Scientist: The starting design is an 80-residue minibinder against an archaeal gamma-butyrobetaine hydroxylase-like N-terminal domain-containing protein.

Target: MDASDSLTDLERGKEDCVMRFADDQAFRVDYLEIRLTCPCAKCGPRQENEQRIIEFREEVMRLRLDKPKAELVGRYGLRFSWPSGCSSGIFSFPLLRGVCEEKGTLLG

Starting binder: VEKRIKKAENYLKNNGRDVFFFHKNAYVDASYDPEKGIVIATFEGDLDDKIAKKYGIKKGKEVEVSMEKFKKILREILLQ

Folding the sequences together gives this model.
């Protein structure tokens, strides 16, 4: 893991957040996109093929995801406490950087 | 250092968004109450005990501080 992938700041809005990494790049990304990558044992199987991803997205779209609490896990990731649904997943900083690059908007 | 602090202030005061900020396993979760003009913050992790004592911070407990005091605390965290 490149040290530049470490998260340094998280700004939380109602439906999206801004994540800033150690290389000073910041991305705006929807909570929905983050939640869909949850690596926990319940969510992992929901991402294994296109049909399951479609169903998973439809279910997650009905959840309240605004302004999750965040907890630093070790020195490598975050756990989000979502307002509804499962909050068991630990999102590594590389995972979060990947979501930001694939689904987010680079801010500068 | 000052750039990060300025961005945090802007998010809190102007955009009404909450900020989670960390450095060397010390971290803070903060929101802003515009009616009272205060920052409501919880400080966690490896916050230096000297900084905590200087500013009257009990880890895990909410504190209410002015924006200027909040910025001073962040600066000290970033410089530790």
């Amino acid at each position: 893991m490149d040290a530049s992938d470490s998260l340094t700041d998280l700004e939380r809005g109602k439906e999206d957040c801004v994540m800033r990494f150690a290389d000073d790049q910041a991305f705006r990304v929807d909570y929905l996109e983050i939640r869909l990558t949850c690596p926990c044992a319940k969510c992992g199987p929901r991402q294994e093929n296109e049909q399951r991803i479609i169903e998973f997205r439809e279910e997650v779209m009905r959840l309240r995801l605004d302004k999750p609490k965040a907890e630093l896990v070790g020195r490598y990731g975050l756990r989000f406490s979502w307002p509804s649904g499962c909050s068991s997943g630990i999102f590594s900083f590389p995972l979060l950087r990947g979501v930001c690059e694939e689904k987010g908007t680079l801010l500068g | 250092v000052e750039k990060r602090i300025k961005k945090a202030e802007n998010y809190l005061k102007n955009n009404g968004r909450d900020v989670f900020f960390f450095h060397k396993n010390a971290y803070v979760d903060a929101s802003y109450d515009p009616e009272k003009g205060i920052v409501i913050a919880t400080f966690e992790g490896d916050l230096d005990d000297k900084i905590a004592k200087k500013y009257g911070i009990k880890k895990g407990k909410e504190v209410e501080v002015s924006m200027e005091k909040f910025k001073k605390i962040l600066r000290e965290i970033l410089l530790q």

How does it sit?

Colleague: Its first strand pairs with a target strand, through backbone hydrogen bonds from binder Asp18, Phe20 and Phe22 to target Arg12, Leu10 and Thr8. Its first helix, second strand and nearby loops add contacts. All structures and outcomes here are computed, with no experimental check.

Scientist: Binder Tyr11, in the first helix, rests against target Glu11. Does Y11A make the binder less sticky?

Colleague: No, it is predicted to be stickier, and becomes the template, the best design so far. Alanine still meets target Glu11, while binder Arg17 trades its salt bridge with that residue for a hydrogen bond to its backbone. The smaller side chain may let the neighboring loop settle.

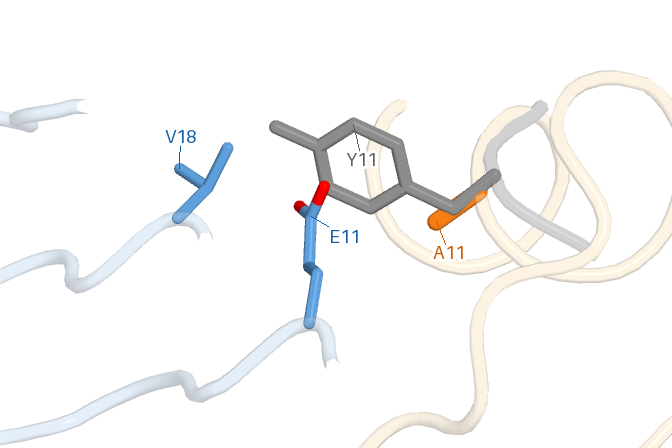
Y11A near target Glu11 and Val18, with the old side chain gray, the new one orange and target residues blue. Each close-up shows one of several predicted models, with close polar atoms joined by dashes; the discussion ignores those that don't recur across predictions.

Scientist: Binder Asn25, in a loop, touches target Arg75. Imagine a variant differing only by N25H. How does its affinity compare?

Colleague: Predicted affinity is roughly unchanged, so the template stays. Histidine touches the same arginine, apparently offering nothing extra.

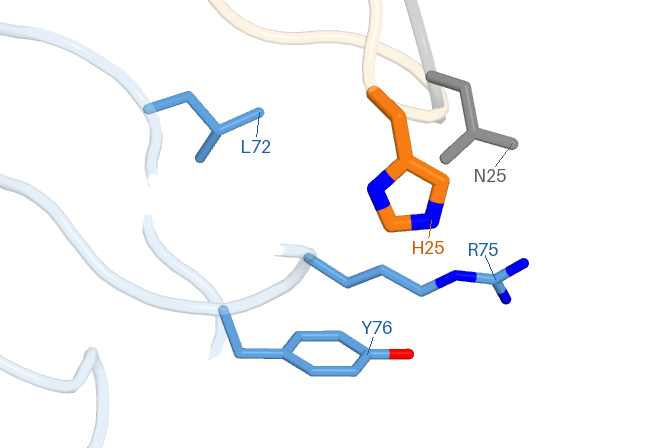
N25H near target Leu72, Arg75 and Tyr76.

Scientist: Binder Lys7, in the first helix, lies against the like-charged target Arg20, and binder Phe20 against target Leu10. How do K7R and F20M together change binding?

Colleague: They boost predicted binding greatly, and both enter the template. Binder Arg7 adds a salt bridge to target Asp24. Binder Met20 keeps the strand pairing and contacts target Leu10 and Ala70. Arginine's reach or methionine's flexibility could help, but neither substitution is isolated.

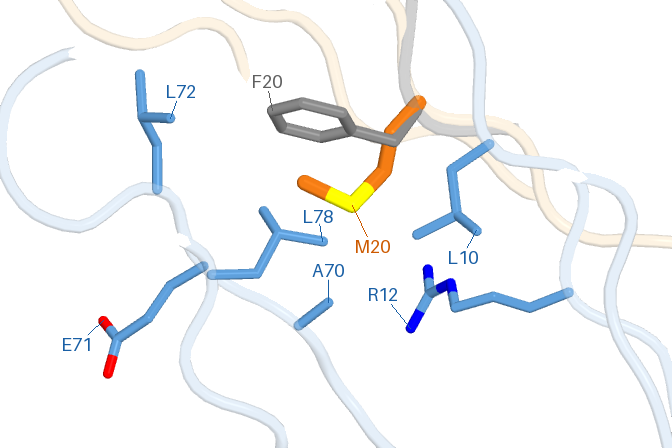
F20M among target Leu10, Ala70, Leu72 and Leu78.

Scientist: Binder Tyr27, on the second strand, leans on target Leu72, while binder Lys58, in a loop, has no lasting target contact. What would you anticipate from Y27A with K58I?

Colleague: Essentially no change in computed binding, and neither is kept. Neither new residue holds a target contact, suggesting the tyrosine's packing is dispensable.

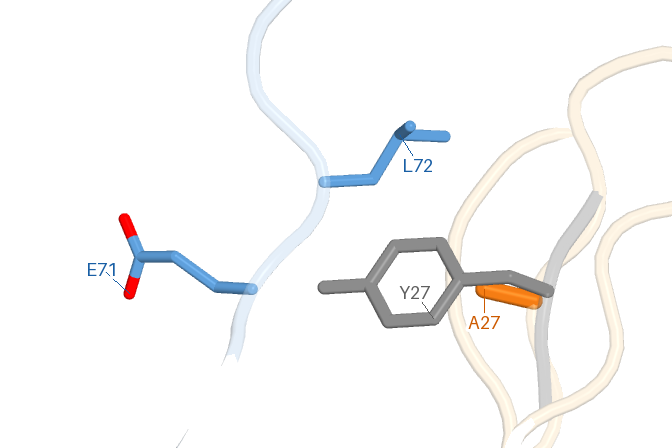
Y27A near target Glu71 and Leu72.

Scientist: Is Y27A alone, removing that ring from target Leu72, predicted to bind more strongly?

Colleague: No, it appears comparable, and the template stays. Alanine only grazes the leucine, so the ring probably contributes little.

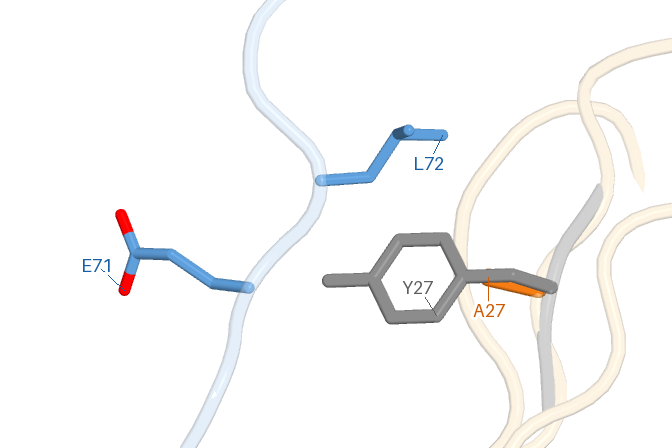
Y27A beside target Glu71 and Leu72.

Scientist: Binder Arg17 lies along target Glu11, Arg12 and Gly13, forms a salt bridge with target Asp16, and hydrogen-bonds to the backbone of both acidic residues. Does R17Y raise, lower or preserve binding?

Colleague: It preserves modelled binding and is not adopted. Tyrosine covers the same stretch and hydrogen-bonds to target Asp16, which may offset the lost polar contacts.

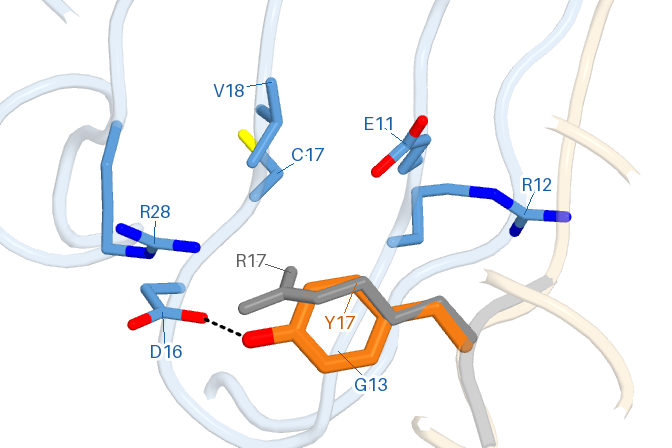
R17Y beside target Glu11, Arg12, Gly13 and Asp16.

Scientist: Binder Phe21, on the first strand, sits against target Asp9. With F21I, does the binder become less sticky?

Colleague: No, the prediction is stickier, and F21I joins the template. Isoleucine only brushes target Thr8 and Asp9, so contacts don't explain the gain. Its branched side chain favors strands and may steady the pairing edge.

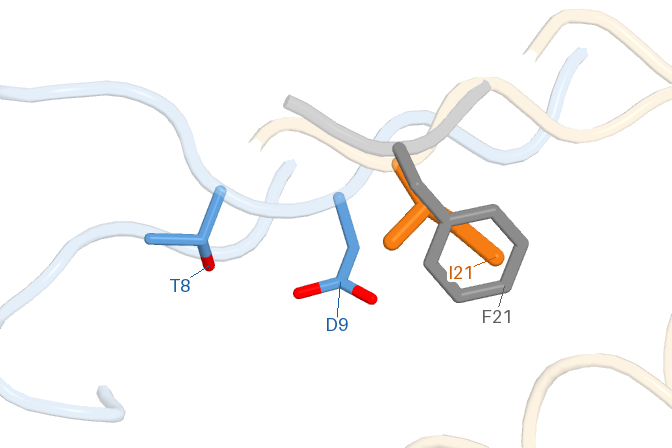
F21I beside target Thr8 and Asp9.

Scientist: Binder Tyr27 still meets target Leu72 in this template. How would affinity compare with Y27A now?

Colleague: Expected affinity is comparable, so tyrosine stays. Alanine hardly reaches the leucine, and binder Asn25 settles against target Arg75. Again the ring seems optional.

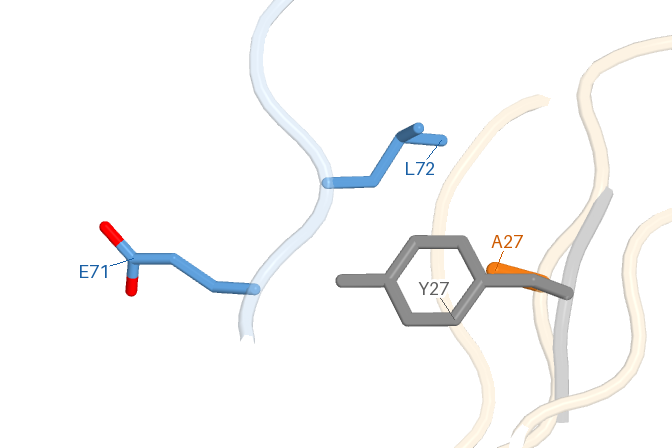
Y27A with target Glu71 and Leu72.

Scientist: Binder Asp18 forms a salt bridge with target Lys67, and binder Asn25 hydrogen-bonds to target Arg75. Briefly, how does D18E with N25H change binding?

Colleague: It leaves predicted binding as is, and neither is retained. Binder Glu18 keeps the backbone bond but moves its salt bridge to target Arg12, while binder His25 rests on target Arg75 and Tyr76. These look like even trades.

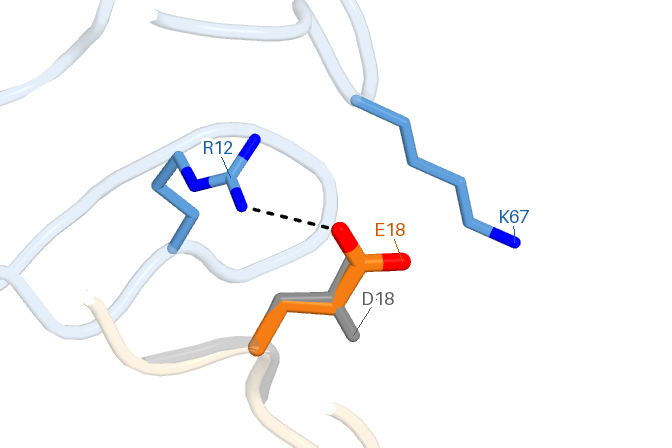
D18E near target Arg12 and Lys67.

Scientist: Binder Arg7 lies against target Arg20, and binder Tyr27 against target Leu72. What would you expect from R7L plus Y27W?

Colleague: A decline in predicted binding, so the template stands. Tryptophan keeps the leucine contact, but binder Leu7 scarcely reaches target Glu11 and Arg20. Lost packing there is a plausible cause, though the bulkier tryptophan could also be responsible.

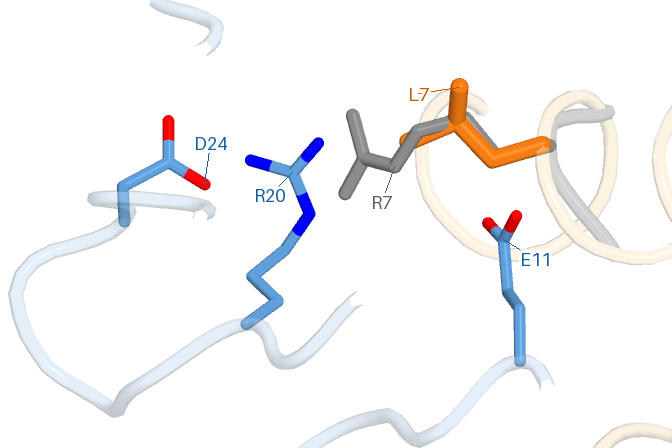
R7L near target Glu11, Arg20 and Asp24.

Scientist: Binder Phe22, on the first strand, nestles among target Leu7, Thr8, Leu72 and Leu78. Is the F22N variant predicted to bind more strongly?

Colleague: No, it appears weaker and is dropped. Asparagine keeps the strand pairing and hydrogen-bonds to the backbone of target Leu7, but the packing disappears. A small polar group probably cannot replace hydrophobic cover over these leucines.

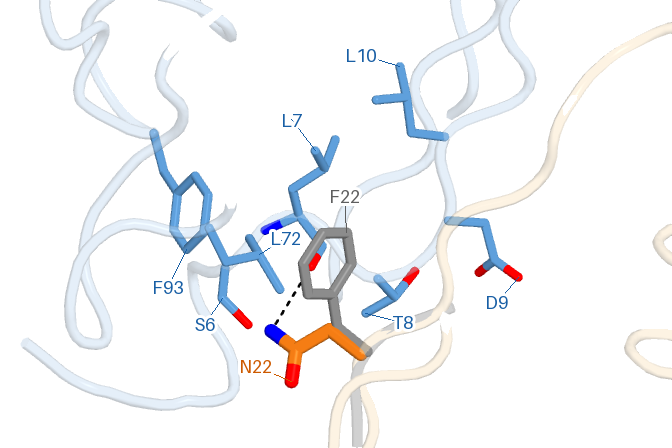
F22N near target Leu7, Thr8, Leu10 and Leu72.

Scientist: Binder Ile21 lightly touches target Thr8 and Asp9. Does I21D raise, lower or preserve binding?

Colleague: It lowers predicted binding sharply, so isoleucine stays. No reliable bound arrangement emerges, leaving no contacts to interpret. Aspartate may repel target Asp9, and its low preference for strands may disturb the pairing.

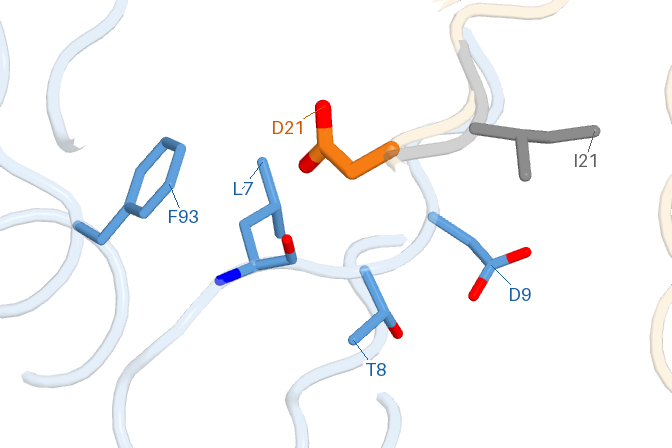
I21D, laid onto the template's pose, near target Leu7, Thr8, Asp9 and Phe93.

Scientist: Take D18E alone, replacing the binder aspartate that pairs with target Lys67. Does the binder become less sticky?

Colleague: No, it is modelled as equally sticky, and the template is unchanged. Glutamate keeps the backbone bond to target Arg12 and forms a salt bridge with it, apparently exchanging one charged partner for another.

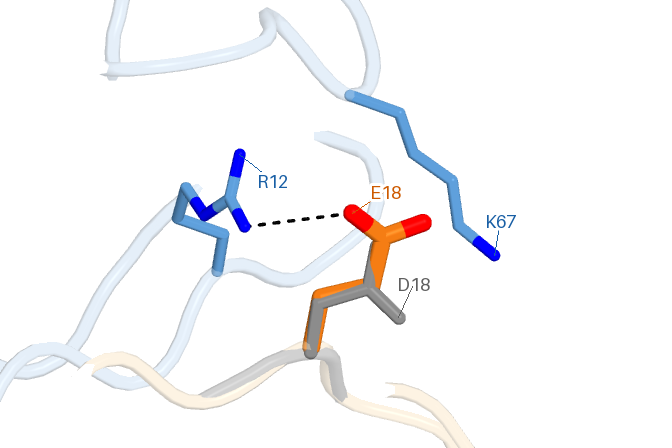
D18E with target Arg12 and Lys67.

Scientist: Binder Leu47, in a loop, makes no persistent target contact. Imagine only L47I changing. How does affinity compare?

Colleague: Computed affinity is about the same, and leucine stays. Isoleucine also sits off the interface, where such a conservative swap likely matters little.

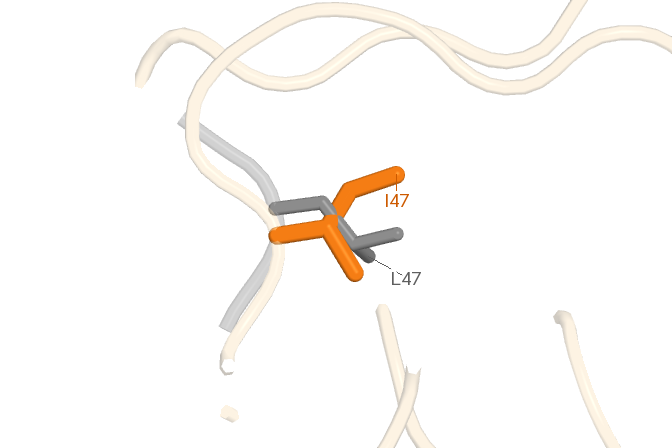
L47I, with no target residue close enough to draw.

Scientist: Binder Phe22 covers target Leu7, Thr8, Leu72 and Leu78. How does F22I change binding?

Colleague: Predicted binding stays as it is, and so does the template. Isoleucine keeps the backbone bond and all that packing except target Leu78. Set beside F22N, this suggests hydrophobic bulk matters more than an aromatic ring.

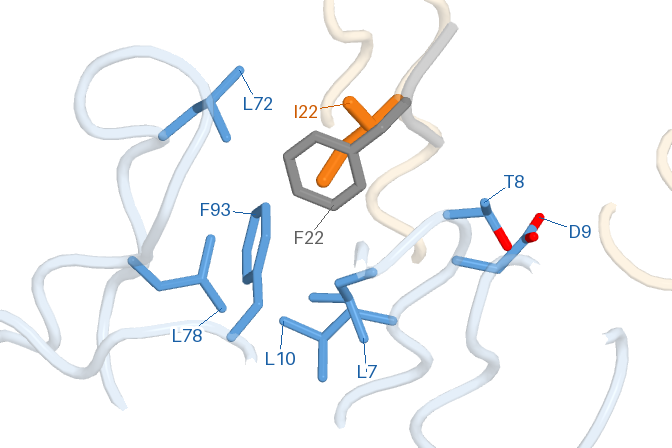
F22I among target Leu7, Thr8, Leu72 and Leu78.

Scientist: Binder Asp29, on the second strand, forms a salt bridge with target Arg12. What would you anticipate from D29H?

Colleague: A decline in modelled binding, so aspartate remains. Histidine touches and hydrogen-bonds to that arginine but is mostly neutral. The charge at this position probably matters, even though binder Asp18 picks up a salt bridge to the same arginine.

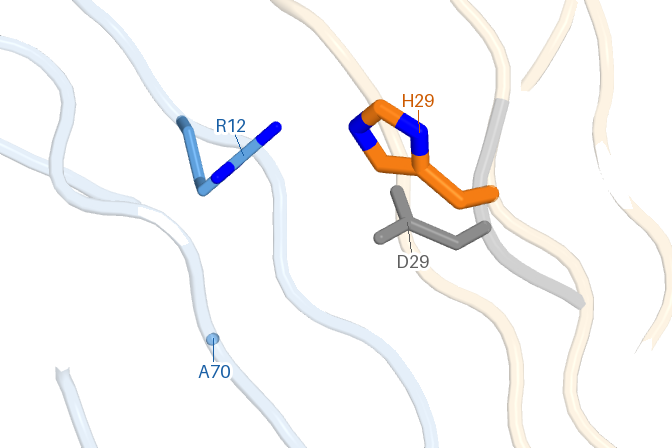
D29H near target Arg12 and Ala70.

Scientist: Binder Asp18 bonds to the backbone of target Arg12 and pairs its charge with target Lys67. Is D18S predicted to bind more strongly?

Colleague: No, it appears comparable and is not kept. Serine retains the backbone bond, touches target Arg12 and hydrogen-bonds to target Lys67. With glutamate also tolerated, backbone pairing seems more important here than charge or length.

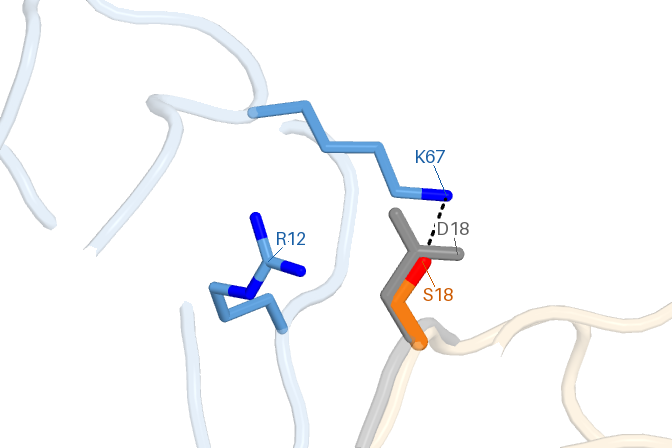
D18S near target Arg12 and Lys67.

Scientist: Which design comes out best overall?

Colleague: The template carrying K7R, Y11A, F20M and F21I, which is predicted to bind far better than the start, with a confidently modelled interface.

Its sequence: VEKRIKRAENALKNNGRDVMIFHKNAYVDASYDPEKGIVIATFEGDLDDKIAKKYGIKKGKEVEVSMEKFKKILREILLQ

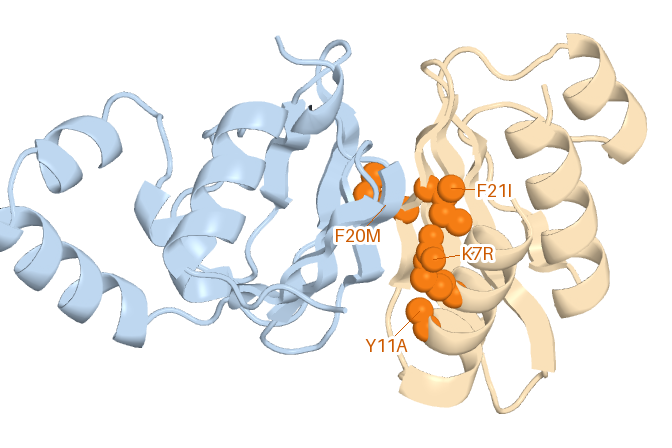
The final complex, with the target pale blue, the binder pale orange and side chains that differ from the start as orange spheres.

Scientist: What does this target want from a binder?

Colleague: The predictions favor a strand that pairs through binder positions 18, 20 and 22 with target Arg12, Leu10 and Thr8. Along it, they favor strand-forming isoleucine at 21 and a bulky hydrophobic residue at 22, either phenylalanine or isoleucine, over the target's leucines. Elsewhere on the binder, they favor small alanine at 11 and aspartate at 29, facing target Arg12. Binder Arg7 and Met20 are supported as a pair.

Binder positions 17, 18, 25 and 47 tolerate the substitutions tried, and 27 tolerates alanine. The predictions argue against aspartate at 21 above all, and also against asparagine at 22, histidine at 29, and R7L combined with Y27W.